Interviewer: The target is the ribonuclease VapC from Spirochaetales: MEYLCDTNVVGELMRREPDPRLLQWFRTMDRVFISVITVEETLFGLRRKGLVHKEAWFRRFLLGAAEVVPVDGETAAWAGERRGEHAAAGMTRTQADALIAACAWRRGLVVATRNVRDFEGYGLPVFNPFDQR

The starting binder is a nanobody, numbered sequentially along its chain: QVQLQESGGGLVQPGGSLRLSCAASGFTSSIYQYRWYRQAPGEEREFVAFIRVSNSKTNYADSVKGRFTISRDNGKNTLYLQMNSLKPEDTAVYFCVAASLRLEFSWGQGTQVTVSS

Modelled complex:
Amino acid sequence: MEYLCDTNVVGELMRREPDPRLLQWFRTMDRVFISVITVEETLFGLRRKGLVHKEAWFRRFLLGAAEVVPVDGETAAWAGERRGEHAAAGMTRTQADALIAACAWRRGLVVATRNVRDFEGYGLPVFNPFDQR
Amino acid sequence: QVQLQESGGGLVQPGGSLRLSCAASGFTSSIYQYRWYRQAPGEEREFVAFIRVSNSKTNYADSVKGRFTISRDNGKNTLYLQMNSLKPEDTAVYFCVAASLRLEFSWGQGTQVTVSS
């Protein structure tokens, strides 16, 4: 079973002392997937804060532990359709979350996130690696 | 701090064999996984093989399965890649990588393997 990690999961992995449940789960993976959107969000946040050492870590993480999922035309179309459907039903989704979900859809991946509600309603499997078990 | 040094690259005929070594030093007790990657001229780096320290689980890229074997020497902190039945498409710089329990990723400088007819 393969997972696409959302931006917040990647952010936690970068912490000086990440949540031990996340670390235990992550170490069982051969690799994880991340959306190209998460690459943009992560580098934006790190560069805005001048976190040079974390930026170097993230680039090594991308090479050693992760596969980046791009947004092609089909991925973008699916994201727009789902986000539009949710908005019509009164549920506002960020563009970033919709595109991240679409990357998981495109590759048949489980979404790994702390915020399960942000990814419910896309018809995708969702997993919380911060589970107390 | 983990430092990695590859060796054992060289020129070899198609069908030949080569054994790459990667010597690990520093805080090696913190490493949970080692990998080999390779990069051919003008191409992106390609996963080759990994070995998990705790249970010796291995996995290989499809392109090398049955020809390459990753292993470790428990007493020397040394990672190996035995490469058999080499083909010209195996020509690349080969890198070893170590992932620590704190998710620090260390890379060696690489060793050149050239397979020429």

Where do they meet?

Designer: On a largely helical patch of the target. The binder's CDR3 lies against target L13, L23, F26, R27, W57, R60, F61 and A65. CDR1 reaches target R27, D30 and G64, CDR2 meets D30, and the framework touches L63. All structures and binding effects here are computed and would need experimental confirmation. Each trial changes the template, meaning the best binder so far.

Interviewer: Does combining F50A in CDR2 with L101K and L103H in CDR3 make a weaker or stronger partner?

Designer: Weaker, the prediction says, with no reliable pose. In the template, F50 rests on target D30, L101 on target R27, and L103 on target L13, L23 and F26. Lysine beside arginine and histidine among hydrophobic residues both look unfavorable, but their effects can't be separated.

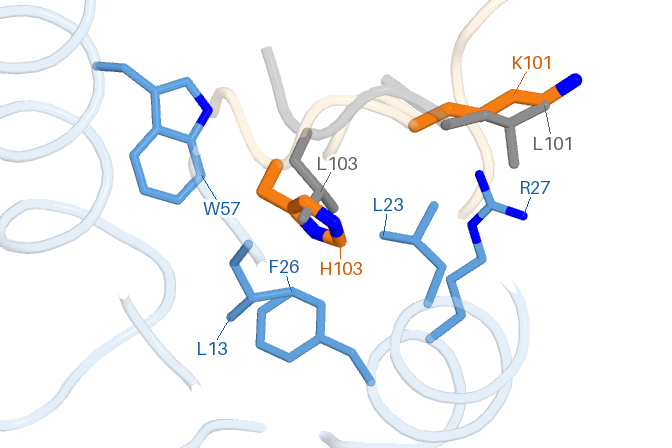
L103H and L101K near target L13, L23, F26, R27 and W57, with old side chains gray, new ones orange and target residues blue. Dashes in these pictures mark polar contacts in a single prediction; the text follows the consensus of the predictions, so the two can differ.

Interviewer: Is Y32F in CDR1 with R102G in CDR3 a neutral change?

Designer: No, it's predicted to be detrimental, and the placement becomes uncertain. Y32 lies against target R27, while R102 has no lasting contact. The missing hydroxyl or a floppier loop could be responsible.

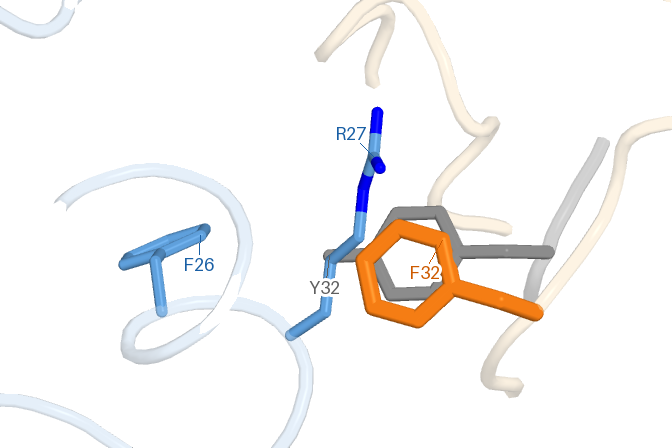
Y32F beside target F26 and R27.

Interviewer: Gain, loss or no change from E104S in CDR3?

Designer: A computed loss, with no dependable pose. E104 only grazes target W57, so its contacts don't explain why this single substitution hurts.

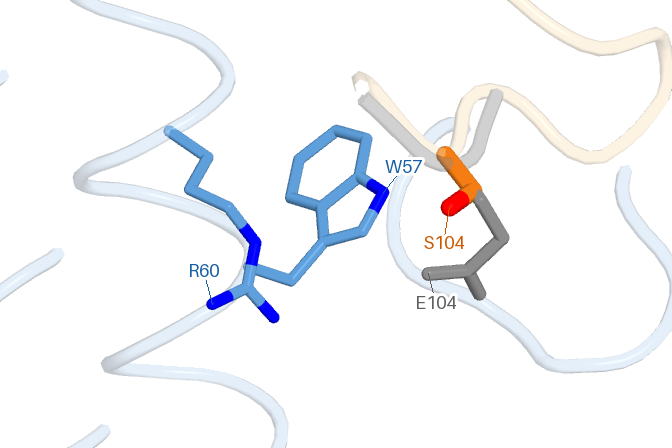
E104S near target W57 and R60.

Interviewer: If we swap in Y32D, N59D and L103V, does the binder hold on differently?

Designer: Yes, it's expected to lose hold, and its position is unresolved. Y32D removes the ring against target R27, and L103V shortens a hydrophobic contact. N59 in CDR2 brushes target D30, which might repel an aspartate.

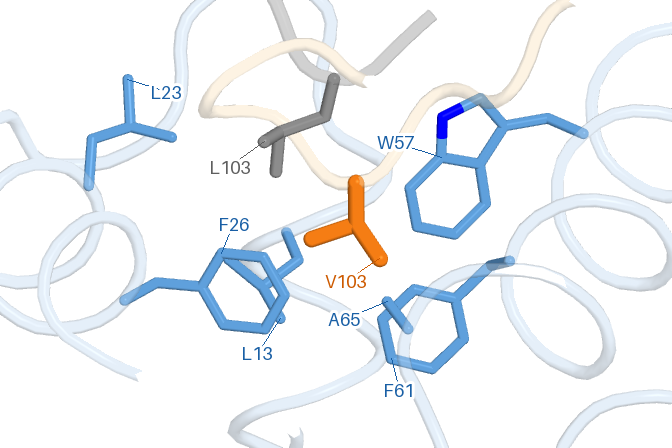
L103V, overlaid on the template's pose, near target L13, L23, F26 and W57.

Interviewer: Is the F50L and F105P variant a weaker or stronger partner?

Designer: Weaker, it appears from the modelling, which finds no convincing fit. F50 loses its ring beside target D30. F105 in CDR3 covers target W57, R60, F61 and A65, a surface probably too broad for proline.

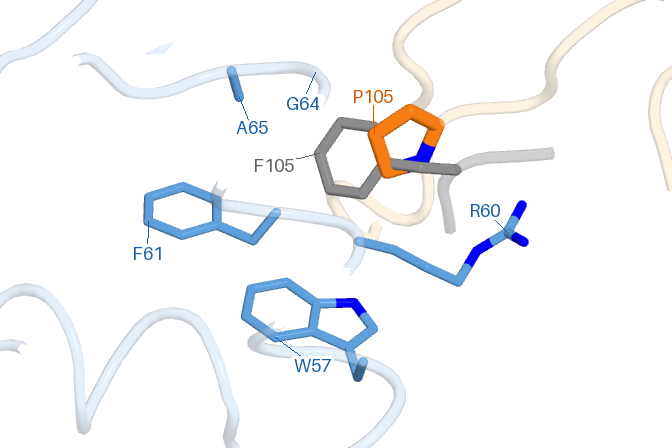
F105P near target W57, R60, F61 and A65.

Interviewer: Is R35D with F105E neutral for binding?

Designer: No, it's computed to be harmful, with no settled pose. R35 in CDR1 hydrogen-bonds to the backbone of target D30 and G64, and aspartate can't donate such bonds. F105E also puts charge where a ring met largely nonpolar surface.

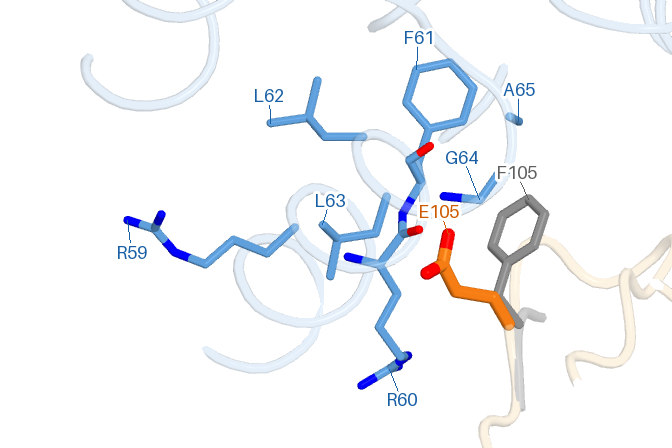
F105E, overlaid on the template's pose, near target R60, F61 and A65.

Interviewer: Gain, loss or no change from R35N, L101T and F105I?

Designer: A predicted loss, without a trustworthy placement. Each side chain shrinks: R35 at the target backbone, L101 at target R27, and F105 at target W57 and F61. Lost reach is a plausible cause.

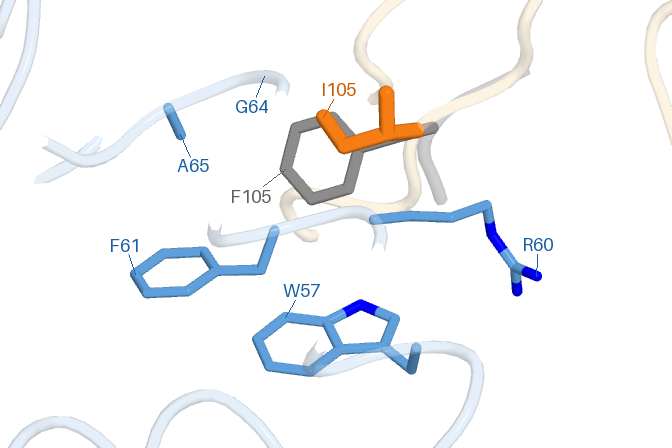
F105I, overlaid on the template's pose, near target W57, R60, F61 and A65.

Interviewer: Does Y32Q alone change the binder's hold?

Designer: Yes, the modelled hold weakens and the pose becomes doubtful. This isolates position 32, suggesting that flexible glutamine can't replace tyrosine's flat ring against target R27.

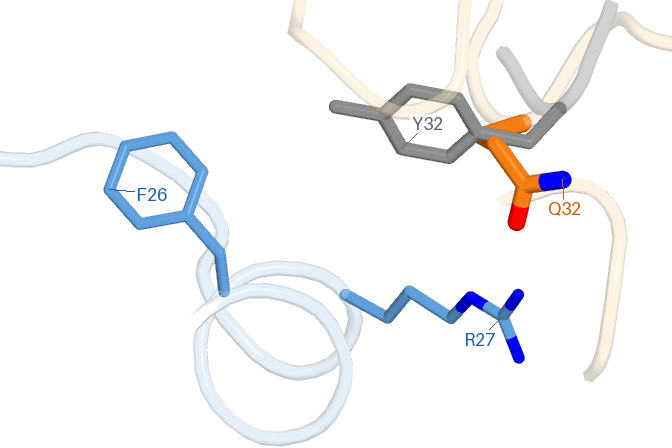
Y32Q beside target F26 and R27.

Interviewer: Weaker or stronger with R35P, F50L and L103H?

Designer: Weaker, by prediction, and no clear arrangement emerges. Proline can't supply R35's hydrogen bonds, F50's ring at target D30 goes, and histidine brings polarity to L103's hydrophobic patch. Any of these could contribute.

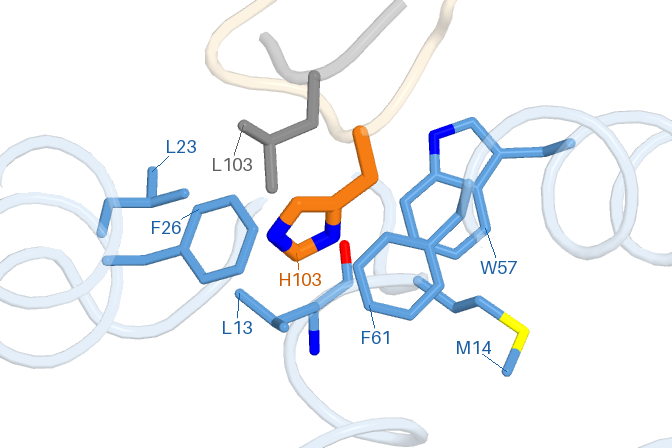
L103H, overlaid on the template's pose, near target L13, L23, F26 and W57.

Interviewer: Is the combination of S54D, V97I and L101Y neutral?

Designer: No, it's predicted to be beneficial, and it becomes the template. In CDR3, the longer I97 reaches target L63, where valine had no steady contact. Y101 keeps leucine's packing and backbone hydrogen bond with target R27, and a ring may suit arginine's flat end. Position 54 in CDR2 stays off the target, while binder R35 gains packing on target A65. No one substitution can take the credit.

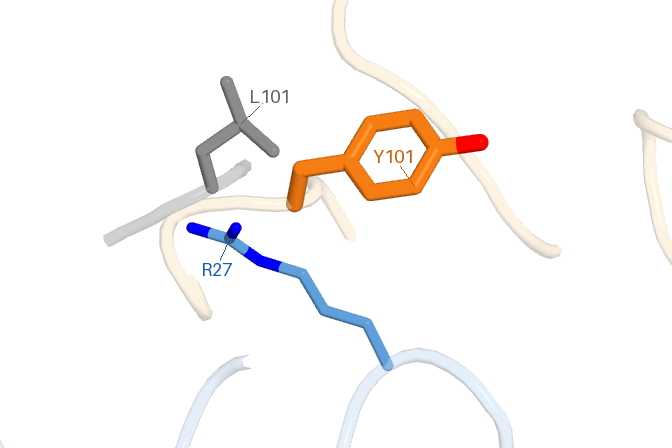
L101Y beside target R27.

Interviewer: Gain, loss or no change from R35N with Y101F?

Designer: Loss, as computed. F101 preserves the contacts with target R27. N35 still bonds to the backbone of target G64, but loses the bond to D30 and the packing on G64 and A65. That points toward asparagine being too short, though Y101's hydroxyl could matter too.

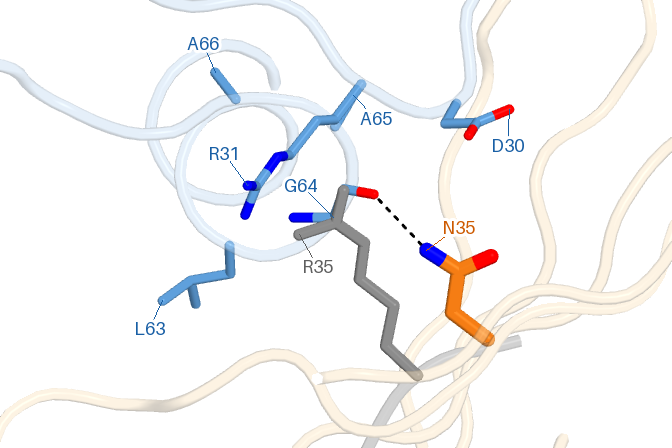
R35N near target D30, G64 and A65.

Interviewer: If we swap in R35M and F105Y, is the hold any different?

Designer: Yes, it's predicted to be far weaker, with no credible pose. Methionine lacks arginine's hydrogen-bond donors, and tyrosine's hydroxyl may fit badly where F105 meets target W57, F61 and A65.

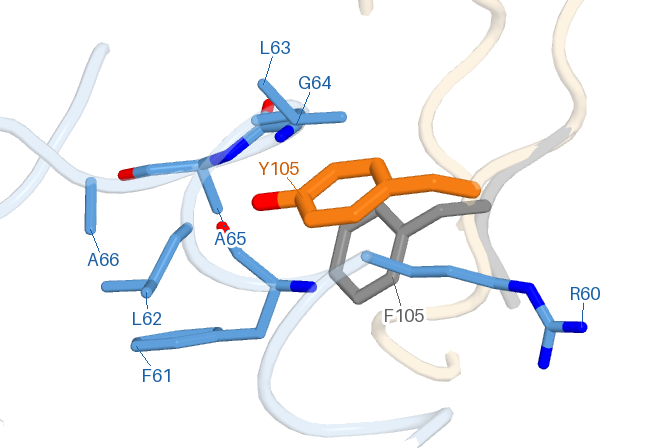
F105Y, overlaid on the template's pose, near target R60, F61, G64 and A65.

Interviewer: Do Y32W, Y101L and L103I make a weaker or stronger partner?

Designer: Much weaker, the modelling suggests, and it can't place the binder reliably. Y32, now only skimming target F26, R27, M29 and A65, grows bulkier. Position 101 loses its ring at target R27, and isoleucine branches differently against target L13, L23, F26 and W57. The blame can't be divided.

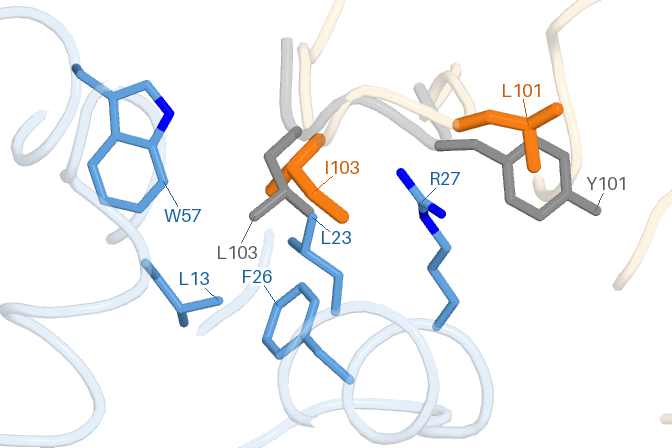
L103I and Y101L near target L13, L23, F26, R27 and W57.

Interviewer: Is L103P a neutral change?

Designer: Yes, about neutral in the prediction, so the template stays. Proline keeps the packing on target F26 and the backbone bond to W57, but gives up packing on L13, L23 and W57. Binder R35 loses target A65, while binder F105 picks up target F26, perhaps compensating. Leucine's full reach seems dispensable.

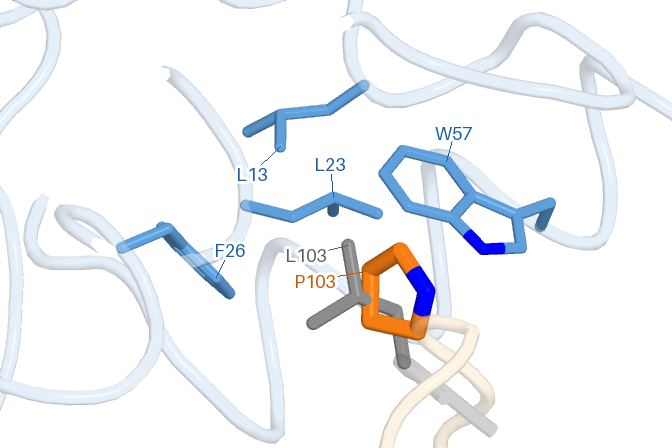
L103P near target L13, L23, F26 and W57.

Interviewer: Gain, loss or no change from R52K, K57E and F105Y?

Designer: An expected loss, with the pose in doubt. In CDR2, R52 and K57 both form salt bridges with target D30, and R52 also bonds to the backbone of target M29. Glutamate might repel D30, but F105Y, shared with an earlier losing variant, is also suspect.

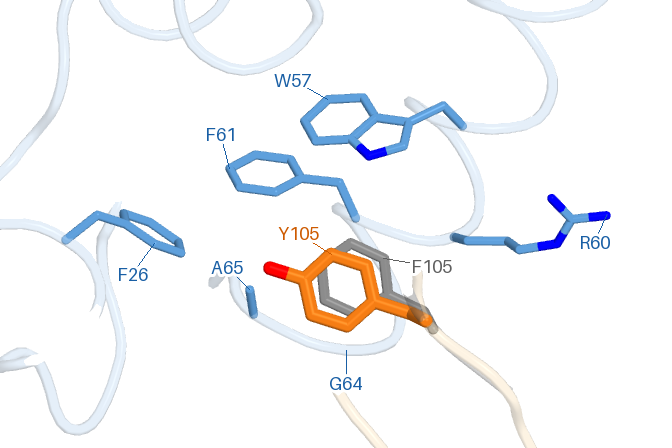
F105Y near target F26, W57, R60, F61 and A65.

Interviewer: With R52N and R102D swapped in, does the binder hold on differently?

Designer: Yes, it's predicted to hold on better, and this is the new template. Neither new residue makes steady contact. The pose shifts, and both CDR2 salt bridges to target D30 disappear. Binder R35 trades packing on target A65 for D30, framework Y37 hydrogen-bonds to D30, and framework E44 comes near the like-charged target E67. The contacts don't readily explain the gain, but those salt bridges appear unnecessary.

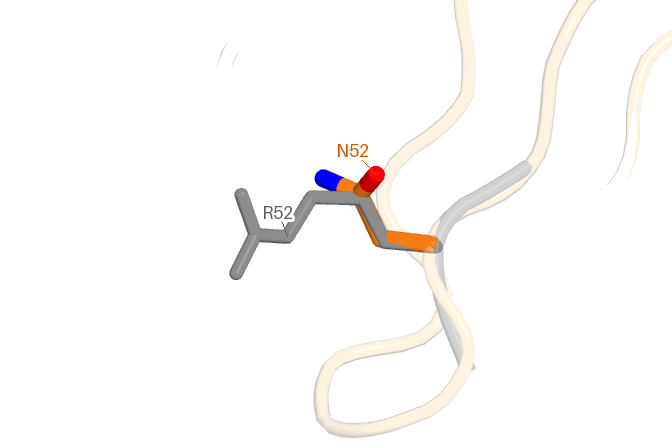
R52N, with the old binder overlaid on the new pose and no target residue close enough to draw.

Interviewer: Is the Q33A variant, in CDR1, a weaker or stronger partner?

Designer: Stronger, it appears from the prediction, so it's carried forward. Q33 grazes target R27, M29 and D30, whereas alanine makes no lasting contact. Binder R35's packing returns from target D30 to A65, Y37 exchanges its D30 bond for packing on target G64, and F50 gains target M29. Binder E44 also moves away from target E67. Trimming the side chain may let its neighbors settle better.

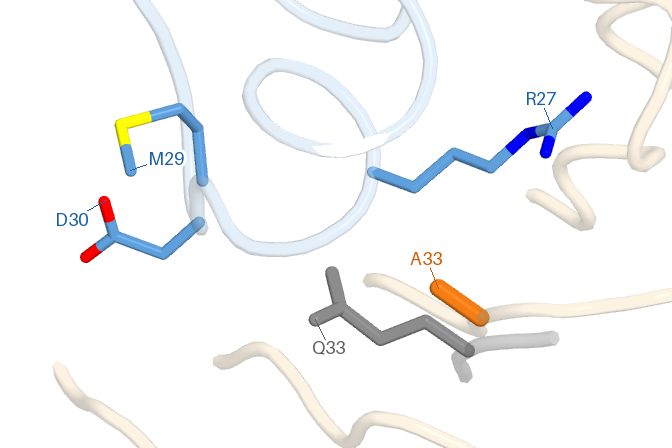
Q33A near target R27, M29 and D30.

Interviewer: Which design is best overall?

Designer: The one carrying Q33A, R52N, S54D, V97I, L101Y and R102D. It's predicted to bind far better than the start, with a confidently modelled interface: QVQLQESGGGLVQPGGSLRLSCAASGFTSSIYAYRWYRQAPGEEREFVAFINVDNSKTNYADSVKGRFTISRDNGKNTLYLQMNSLKPEDTAVYFCIAASYDLEFSWGQGTQVTVSS

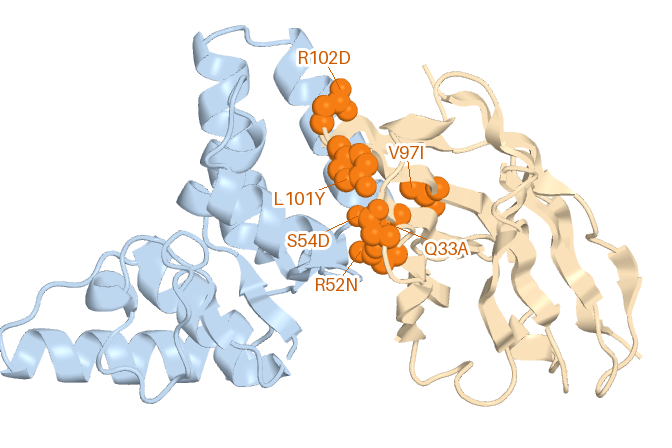
The whole final complex, with the target pale blue, the binder pale orange and side chains that differ from the start as orange spheres.

Interviewer: What does this target want from a binder?

Designer: The predictions favor a hydrophobic CDR3, with F105 against target F26, W57, F61 and A65, and leucine at 103, although proline is tolerated. They favor tyrosines at 32 and 101 against target R27, and R35's long reach to the backbone of target M29, D30 and G64. E104 is worth keeping, and it ends up in a salt bridge with target R60.

Around that core, binder F47, F50 and N59 meet target D30, while binder Y37, R45, I97 and W107 cover the target's L62 to G64 stretch. Alanine is favored at 33, and salt bridges to target D30 seem optional.

The changes to avoid are glutamine at 32, serine at 104 and, probably, replacing R35 or F105, though those replacements only ever come with other substitutions.